Shaping a minibinder against serine acetyltransferase

The starting design was a 63-residue minibinder that laid two helices and an acidic connecting loop against a largely helical face of serine acetyltransferase from the Terrabacteria group. Every structure and binding outcome here was computed, not measured.

Target sequence: MIDSKLSLKECISIEKHLYKGIGYKGKIHSYITQCEVGKIVQYMQALRKDEYYSNIKRTPWAKLMNLIFRRKHNRLGIKLGINIPINTFGKGLLIYHSQGIVVHKNARCGEFCKLHGLNCIGNKGIESGSRNTPTIGDNLDLGVGAVIIGGLVLGNNIKVGANTLVCHSFSENDITLVGVPARVLNNNN

Starting binder: VDPELVQILIMGIALLPKNLEKKANGEDDDDEDDEDNFDDDEIQDLIGVIPDLIEVLIEQANN

In silico complex, binder last:
Amino acid sequence: MIDSKLSLKECISIEKHLYKGIGYKGKIHSYITQCEVGKIVQYMQALRKDEYYSNIKRTPWAKLMNLIFRRKHNRLGIKLGINIPINTFGKGLLIYHSQGIVVHKNARCGEFCKLHGLNCIGNKGIESGSRNTPTIGDNLDLGVGAVIIGGLVLGNNIKVGANTLVCHSFSENDITLVGVPARVLNNNN
Amino acid sequence: VDPELVQILIMGIALLPKNLEKKANGEDDDDEDDEDNFDDDEIQDLIGVIPDLIEVLIEQANN
Repeated sequence: MIDSKLSLKECISIEKHLYKGIGYKGKIHSYITQCEVGKIVQYMQALRKDEYYSNIKRTPWAKLMNLIFRRKHNRLGIKLGINIPINTFGKGLLIYHSQGIVVHKNARCGEFCKLHGLNCIGNKGIESGSRNTPTIGDNLDLGVGAVIIGGLVLGNNIKVGANTLVCHSFSENDITLVGVPARVLNNNN
Repeated sequence: VDPELVQILIMGIALLPKNLEKKANGEDDDDEDDEDNFDDDEIQDLIGVIPDLIEVLIEQANN
């Protein structure tokens, strides 16, 4: 949860470094070329500033700043097809591709998660009136088209294969999930 | 009329000339630490906030 200037600066710095690893070449290059990775970095910074000003004491100044960065977060989100609510991911969120990413406001994901595109992390709809959403550990690697739905728990270092549907809990760490419905990838090959 | 919304509006109006002047001089915001130093998209959103706040205040006054 980003609730201090230090945590905001740290998160933005870490994420900017991660995006350089996948082709981000800075603000000026992004402005001139209008490249995808540059737009995603702008989205991430708007998301984190929206988080920060939402989480600190709500002075008139904080409310003004939150209006500005929430508008940017929302506007870029619609343009990129990315809907990631505030306070759903820890620091170091790496988004490889825009378009078709939807995360429920009550989802909770750890640090250094990776989203490859066409992902949903949300509830299962009506489940006995439940509003349960996923709780996921650190270092999730969510393959393109993978979906996680329901009031479930995932451990740390979970890799989810492309087009995999996760609808059950997997509390074990360091596993790979594949299939519809998801199962642990067999070590027997 | 909500006095806090009036205060937010006044703050937004005060920020706009400063940031438009920075943009005209080609000073893009490379310093992420400066809360009131906006990039082009953030200036656009600041411009958009001002009339929206005025509309809300007008609706409150006509309440």

On the binder's first helix, Q7, I8, M11 and L15 covered a patch around target P60, W61 and L64, while E4 paired with target K63. The loop reached target K5, K9 and K27. The second helix set L46 and V49 against target I68 and L67, and its acidic side chains met target K49, R71, K72 and R75.

The first variant carried F38L, in the binder's loop, where phenylalanine had rested on target M65, I68 and F69. Its predicted binding surpassed that of the starting design. The leucine only grazed target I68 and F69, and some packing was lost elsewhere, so the contacts did not explain the gain. This variant became the current lead.

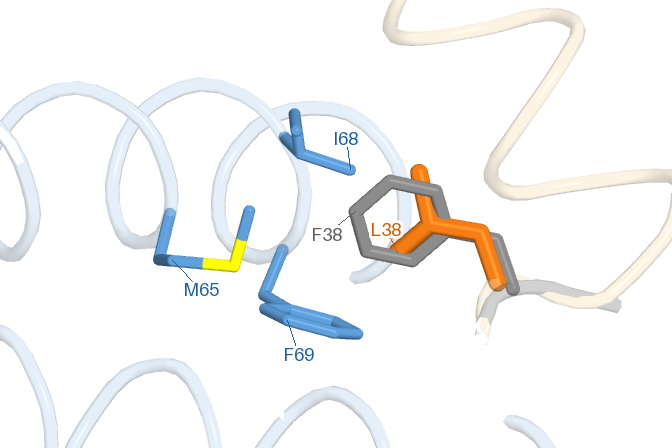
F38L beside target M65, I68 and F69, with the old side chain in gray, the new one in orange and target residues in blue. These views use one predicted model apiece and draw its polar contacts as dashes; a bond that most other predictions lack is treated as absent in the text.

E35D shortened a loop residue that lay against target K5 and Y53 and formed a salt bridge with the lysine. The prediction was essentially no change in binding. Aspartate kept the bridge and hydrogen-bonded to target Y53 and W61, suggesting that glutamate's extra reach was unnecessary. The mutation was not kept.

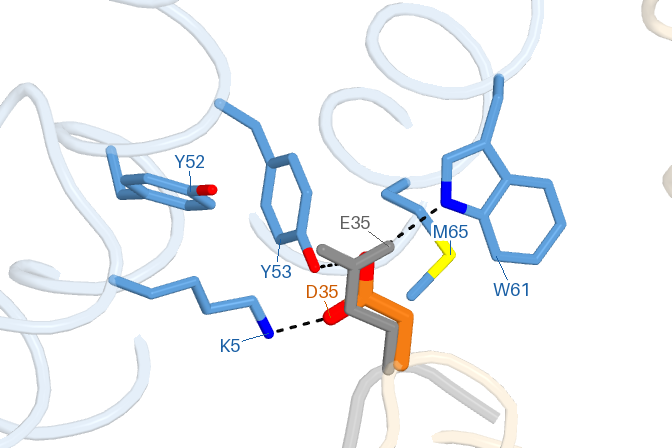
E35D with target K5, Y53 and W61.

E4K and D29S came together. Binder E4 had formed a salt bridge with target K63, while D29, in the loop, had no lasting partner in the current lead. With both mutations, the binder was predicted to grip the target worse. K4 only brushed target K63, S29 found no partner, and a bridge to target K72 passed from binder D39 to D41. Placing lysine beside lysine was the likely cost, though neither mutation was tested alone. Both were dropped.

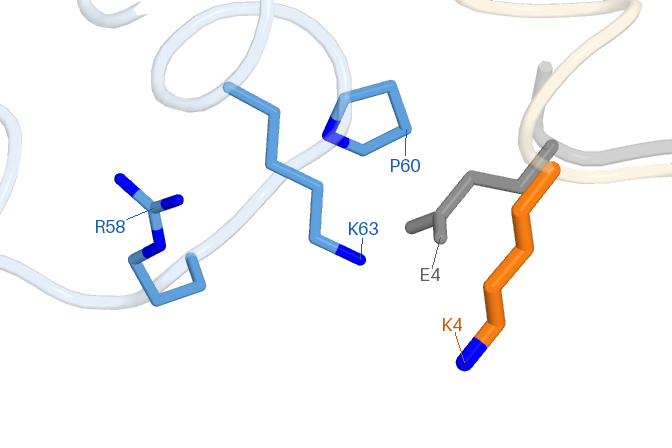
E4K near target R58, P60 and K63.

E42R reversed a charge on the second helix, where glutamate had leaned on target F69 and paired with target K72. The variant's modelled engagement with the target faded sharply. No reliable bound arrangement emerged, so new contacts could not be assigned. Arginine probably replaced an attraction with repulsion on this lysine-rich surface, and the current lead kept E42.

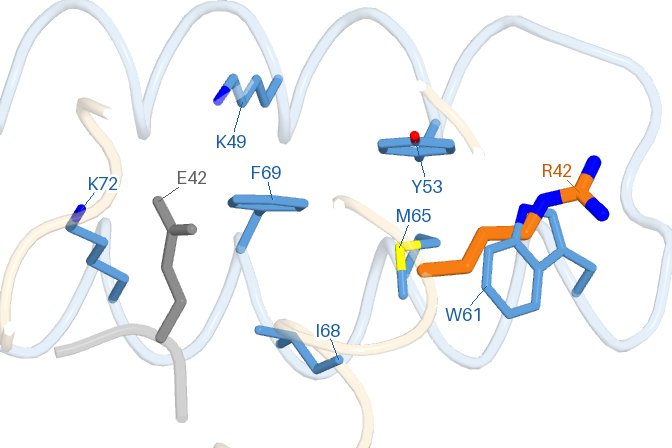
E42R laid onto the earlier design's pose, with target K49, F69 and K72.

Another variant combined E42I and D45E on the second helix. Alongside binder E42 and its contacts with target F69 and K72, binder D45 had lain against target R71 and K72 and bridged to R75. Predicted binding suffered greatly, and the binder could not be placed with confidence. Loss of the acid at position 42 would fit both this result and E42R, but a contribution from D45E could not be excluded. Neither was retained.

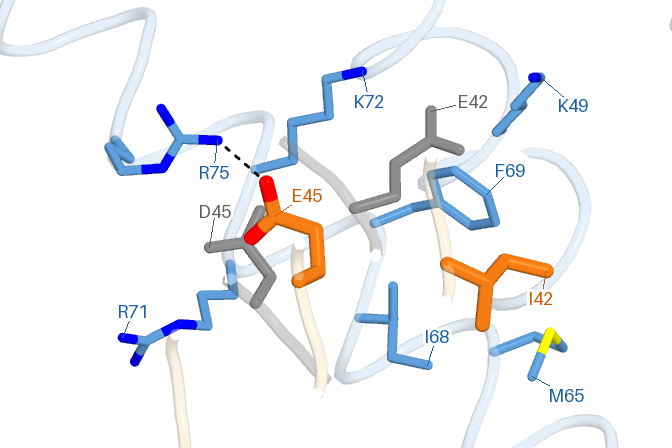
E42I and D45E with target F69, R71, K72 and R75.

E35F and D52S removed acids from the loop and second helix. Binder E35 had contacted target K5 and Y53, and binder D52 had paired with target R71. Following these mutations, the binder was expected to bind about as strongly as before. F35 settled against target K5 and L8, S52 made no lasting contact, and binder E42 gained a bridge to target K49. Either the lost salt bridges mattered little or the new contacts offset them. The current lead stood.

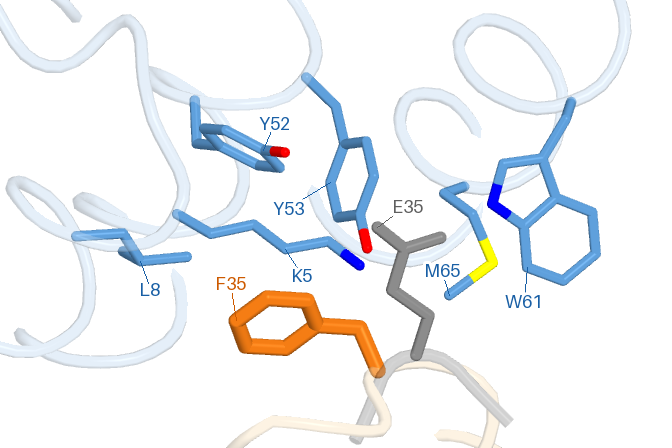
E35F among target K5, L8, Y53 and W61.

V49D put a charge on the second helix where valine had touched target L67. Predicted binding by this variant trailed far behind that of the current lead, and no trustworthy complex was found. A carboxylate is costly to strip of water against a nonpolar surface, and aspartate is also a poor helix former; either could have contributed. Valine stayed.

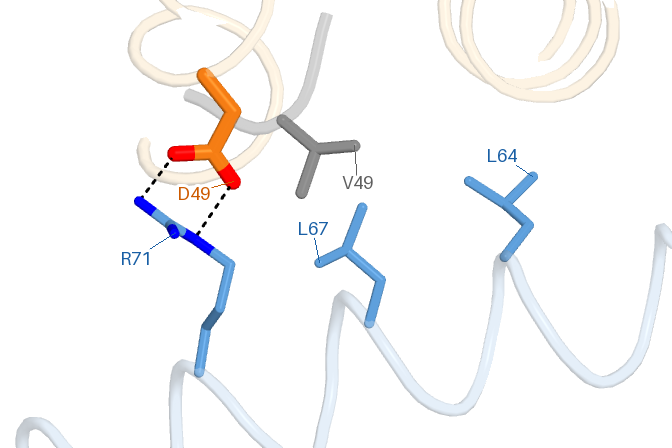
V49D beside target L64, L67 and R71.

I10Q and P51V changed the first and second helices, respectively, at positions with no persistent target contact. The prediction was a better binder. Neither new residue engaged the target steadily, but binder D41 gained a bridge to target K72 and binder V49 reached target I68. Proline lacks the amide hydrogen used in helical hydrogen bonds, so its removal may have steadied the second helix, while glutamine may have suited a position away from the target. Their effects could not be separated, and both joined F38L in the current lead.

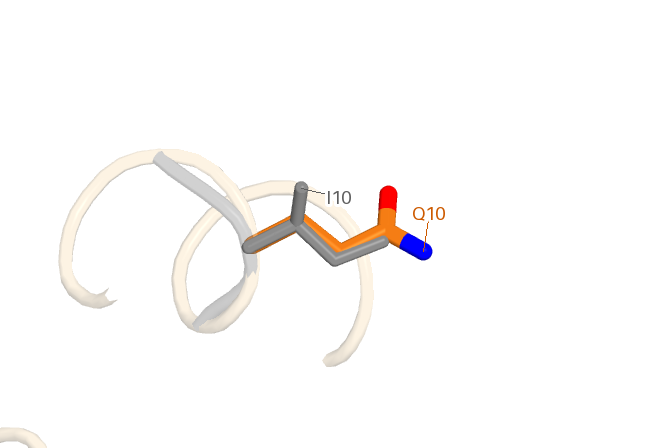
I10Q, with no target residue near enough to be drawn.

L46I exchanged a second-helix leucine, which sat against target I68, for its isomer. With L46I, the modelled binder gripped the target far worse. Isoleucine still met target I68, but binder V49 no longer did, and binder E35 lost a hydrogen bond to target W61, while binder E32 gained contact with target K27. Isoleucine branches closer to the backbone, which may have shifted the helix, although these modest changes did not fully explain so large a loss. Leucine was kept.

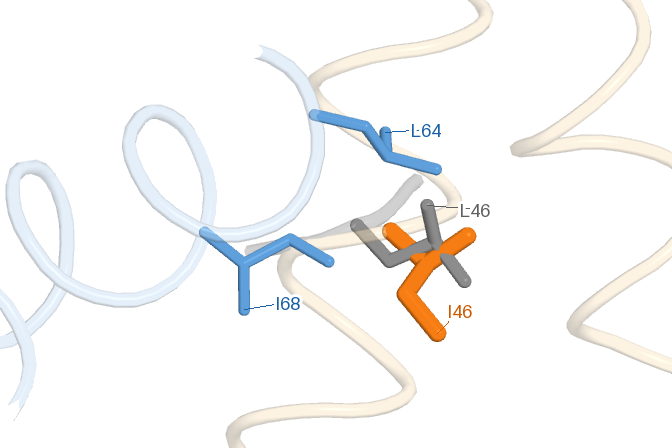
L46I with target L64 and I68.

D45L replaced the second-helix aspartate that contacted target R71 and K72 and paired with R75. The variant's predicted engagement remained about steady. Leucine lay along those same side chains, and binder E42 and V49 gained packing, while the bridge at position 45 and others from binder D39 and D41 disappeared. Lysine and arginine have long hydrocarbon stems, so nonpolar contact plausibly made up for lost charge pairing. The mutation was not carried forward.

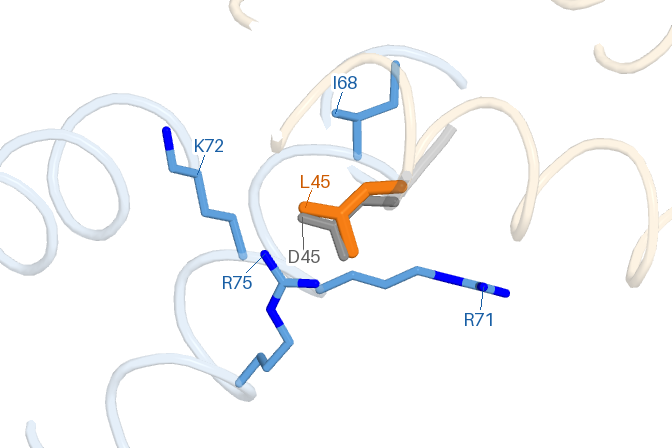
D45L with target I68, R71, K72 and R75.

G48Q added a side chain on the second helix, where glycine had only skimmed target R71. Computed binding was essentially unaffected. Glutamine made fuller contact with that arginine, but this apparently added little, and the current lead kept its glycine.

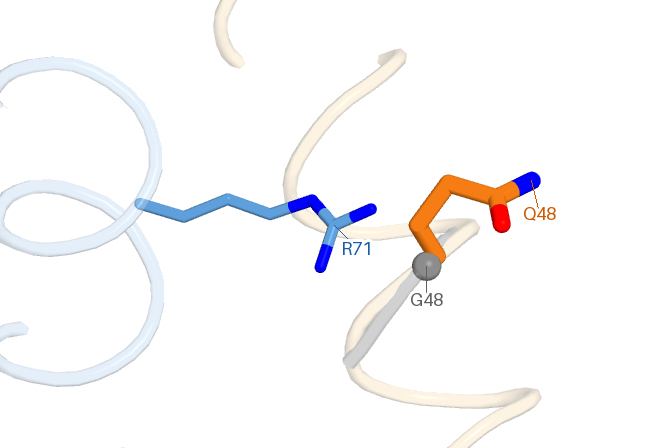
G48Q next to target R71.

E4W put a large aromatic ring on the first helix, in place of the glutamate paired with target K63. Following this mutation, the binder was predicted to bind more weakly. Tryptophan rested on target P60 and gave up K63. Together with the earlier variant containing E4K, this suggested that the salt bridge was worth keeping. E4 remained.

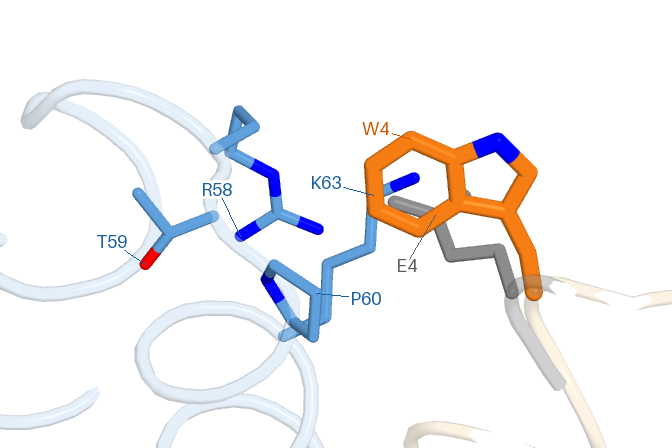
E4W near target R58, T59, P60 and K63.

P17A replaced a first-helix proline that had no regular contact with the target. Predicted binding by this variant exceeded that of the current lead. Alanine made no regular contact either, though binder E35 gained a hydrogen bond to target Y53. Since alanine favors helices, the benefit probably came indirectly, through the binder's own fold. P17A entered the current lead.

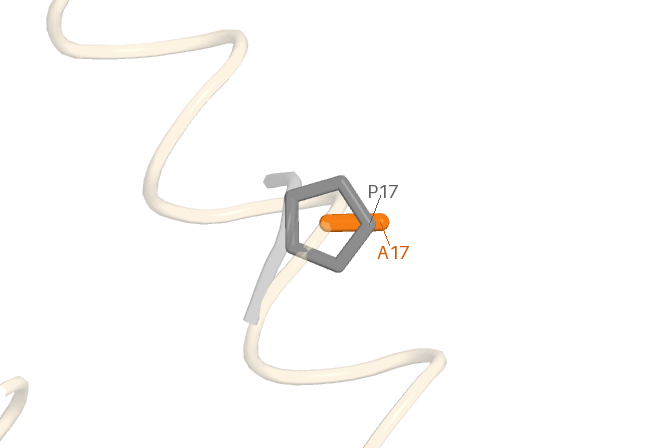
P17A, with no target residue close enough to appear.

D45Q placed a neutral amide on the second helix, where aspartate had touched target R71 and K72 and bridged to R75. The computed result was about the same binding. Glutamine lay against target I68, R71 and K72 without the bridge, while binder D33 lost its pairing with target K9 and binder V49 its contact with target I68. As with D45L, packing seemed able to stand in for charge here. The current lead was unchanged.

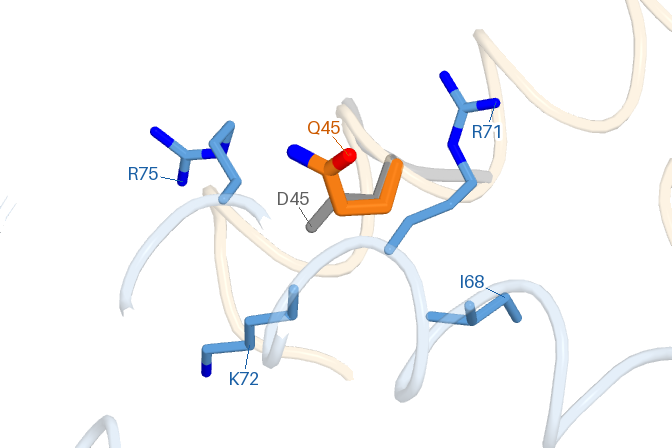
D45Q among target I68, R71, K72 and R75.

I8Y enlarged a first-helix residue nestled among target P60, K63 and L64. With I8Y, the binder's predicted grip was far worse. Tyrosine retained target P60 and K63 but lost L64, and binder E4 and V49 lost packing on target K63 and I68, respectively. The ring was probably too bulky for the site, and gains elsewhere, including bridges to target K49 and R71, did not compensate. The mutation was discarded.

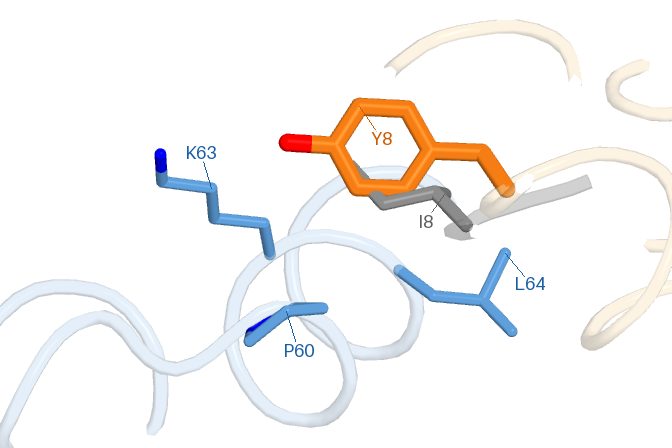
I8Y with target P60, K63 and L64.

The best design overall carried I10Q, P17A, F38L and P51V, and was predicted to bind far better than the starting design, with a confidently modelled interface.

Final binder: VDPELVQILQMGIALLAKNLEKKANGEDDDDEDDEDNLDDDEIQDLIGVIVDLIEVLIEQANN

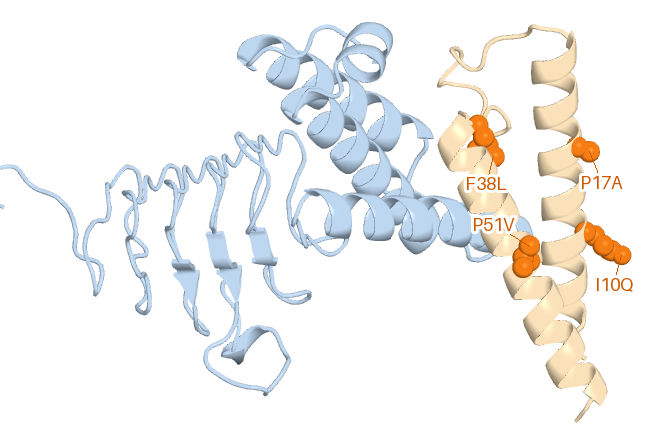
The whole final complex, with the target in pale blue, the binder in pale orange and the side chains changed by I10Q, P17A, F38L and P51V as orange spheres.

Against this target, the predictions favored closely fitted aliphatic side chains bordered by acids. The nonpolar anchors were binder I8 against target P60 and L64, and binder L46 and V49 against target I68 and L67. The acids that appeared to matter most were binder E42, facing target K72, and binder E4, facing target K63. Binder positions 35, 45, 48 and 52 tolerated the substitutions in the variants that held level, so a visible salt bridge was not always a necessary one.

The predictions also preferred leucine to phenylalanine at binder position 38, alanine to proline at 17, and Q10 with V51 as a pair, a reminder to look at the helices beyond the contact surface. The changes to avoid in the binder were a bulky ring at 8, branching near the backbone at 46, an acid at 49, and loss of the negative charge at 4 or 42.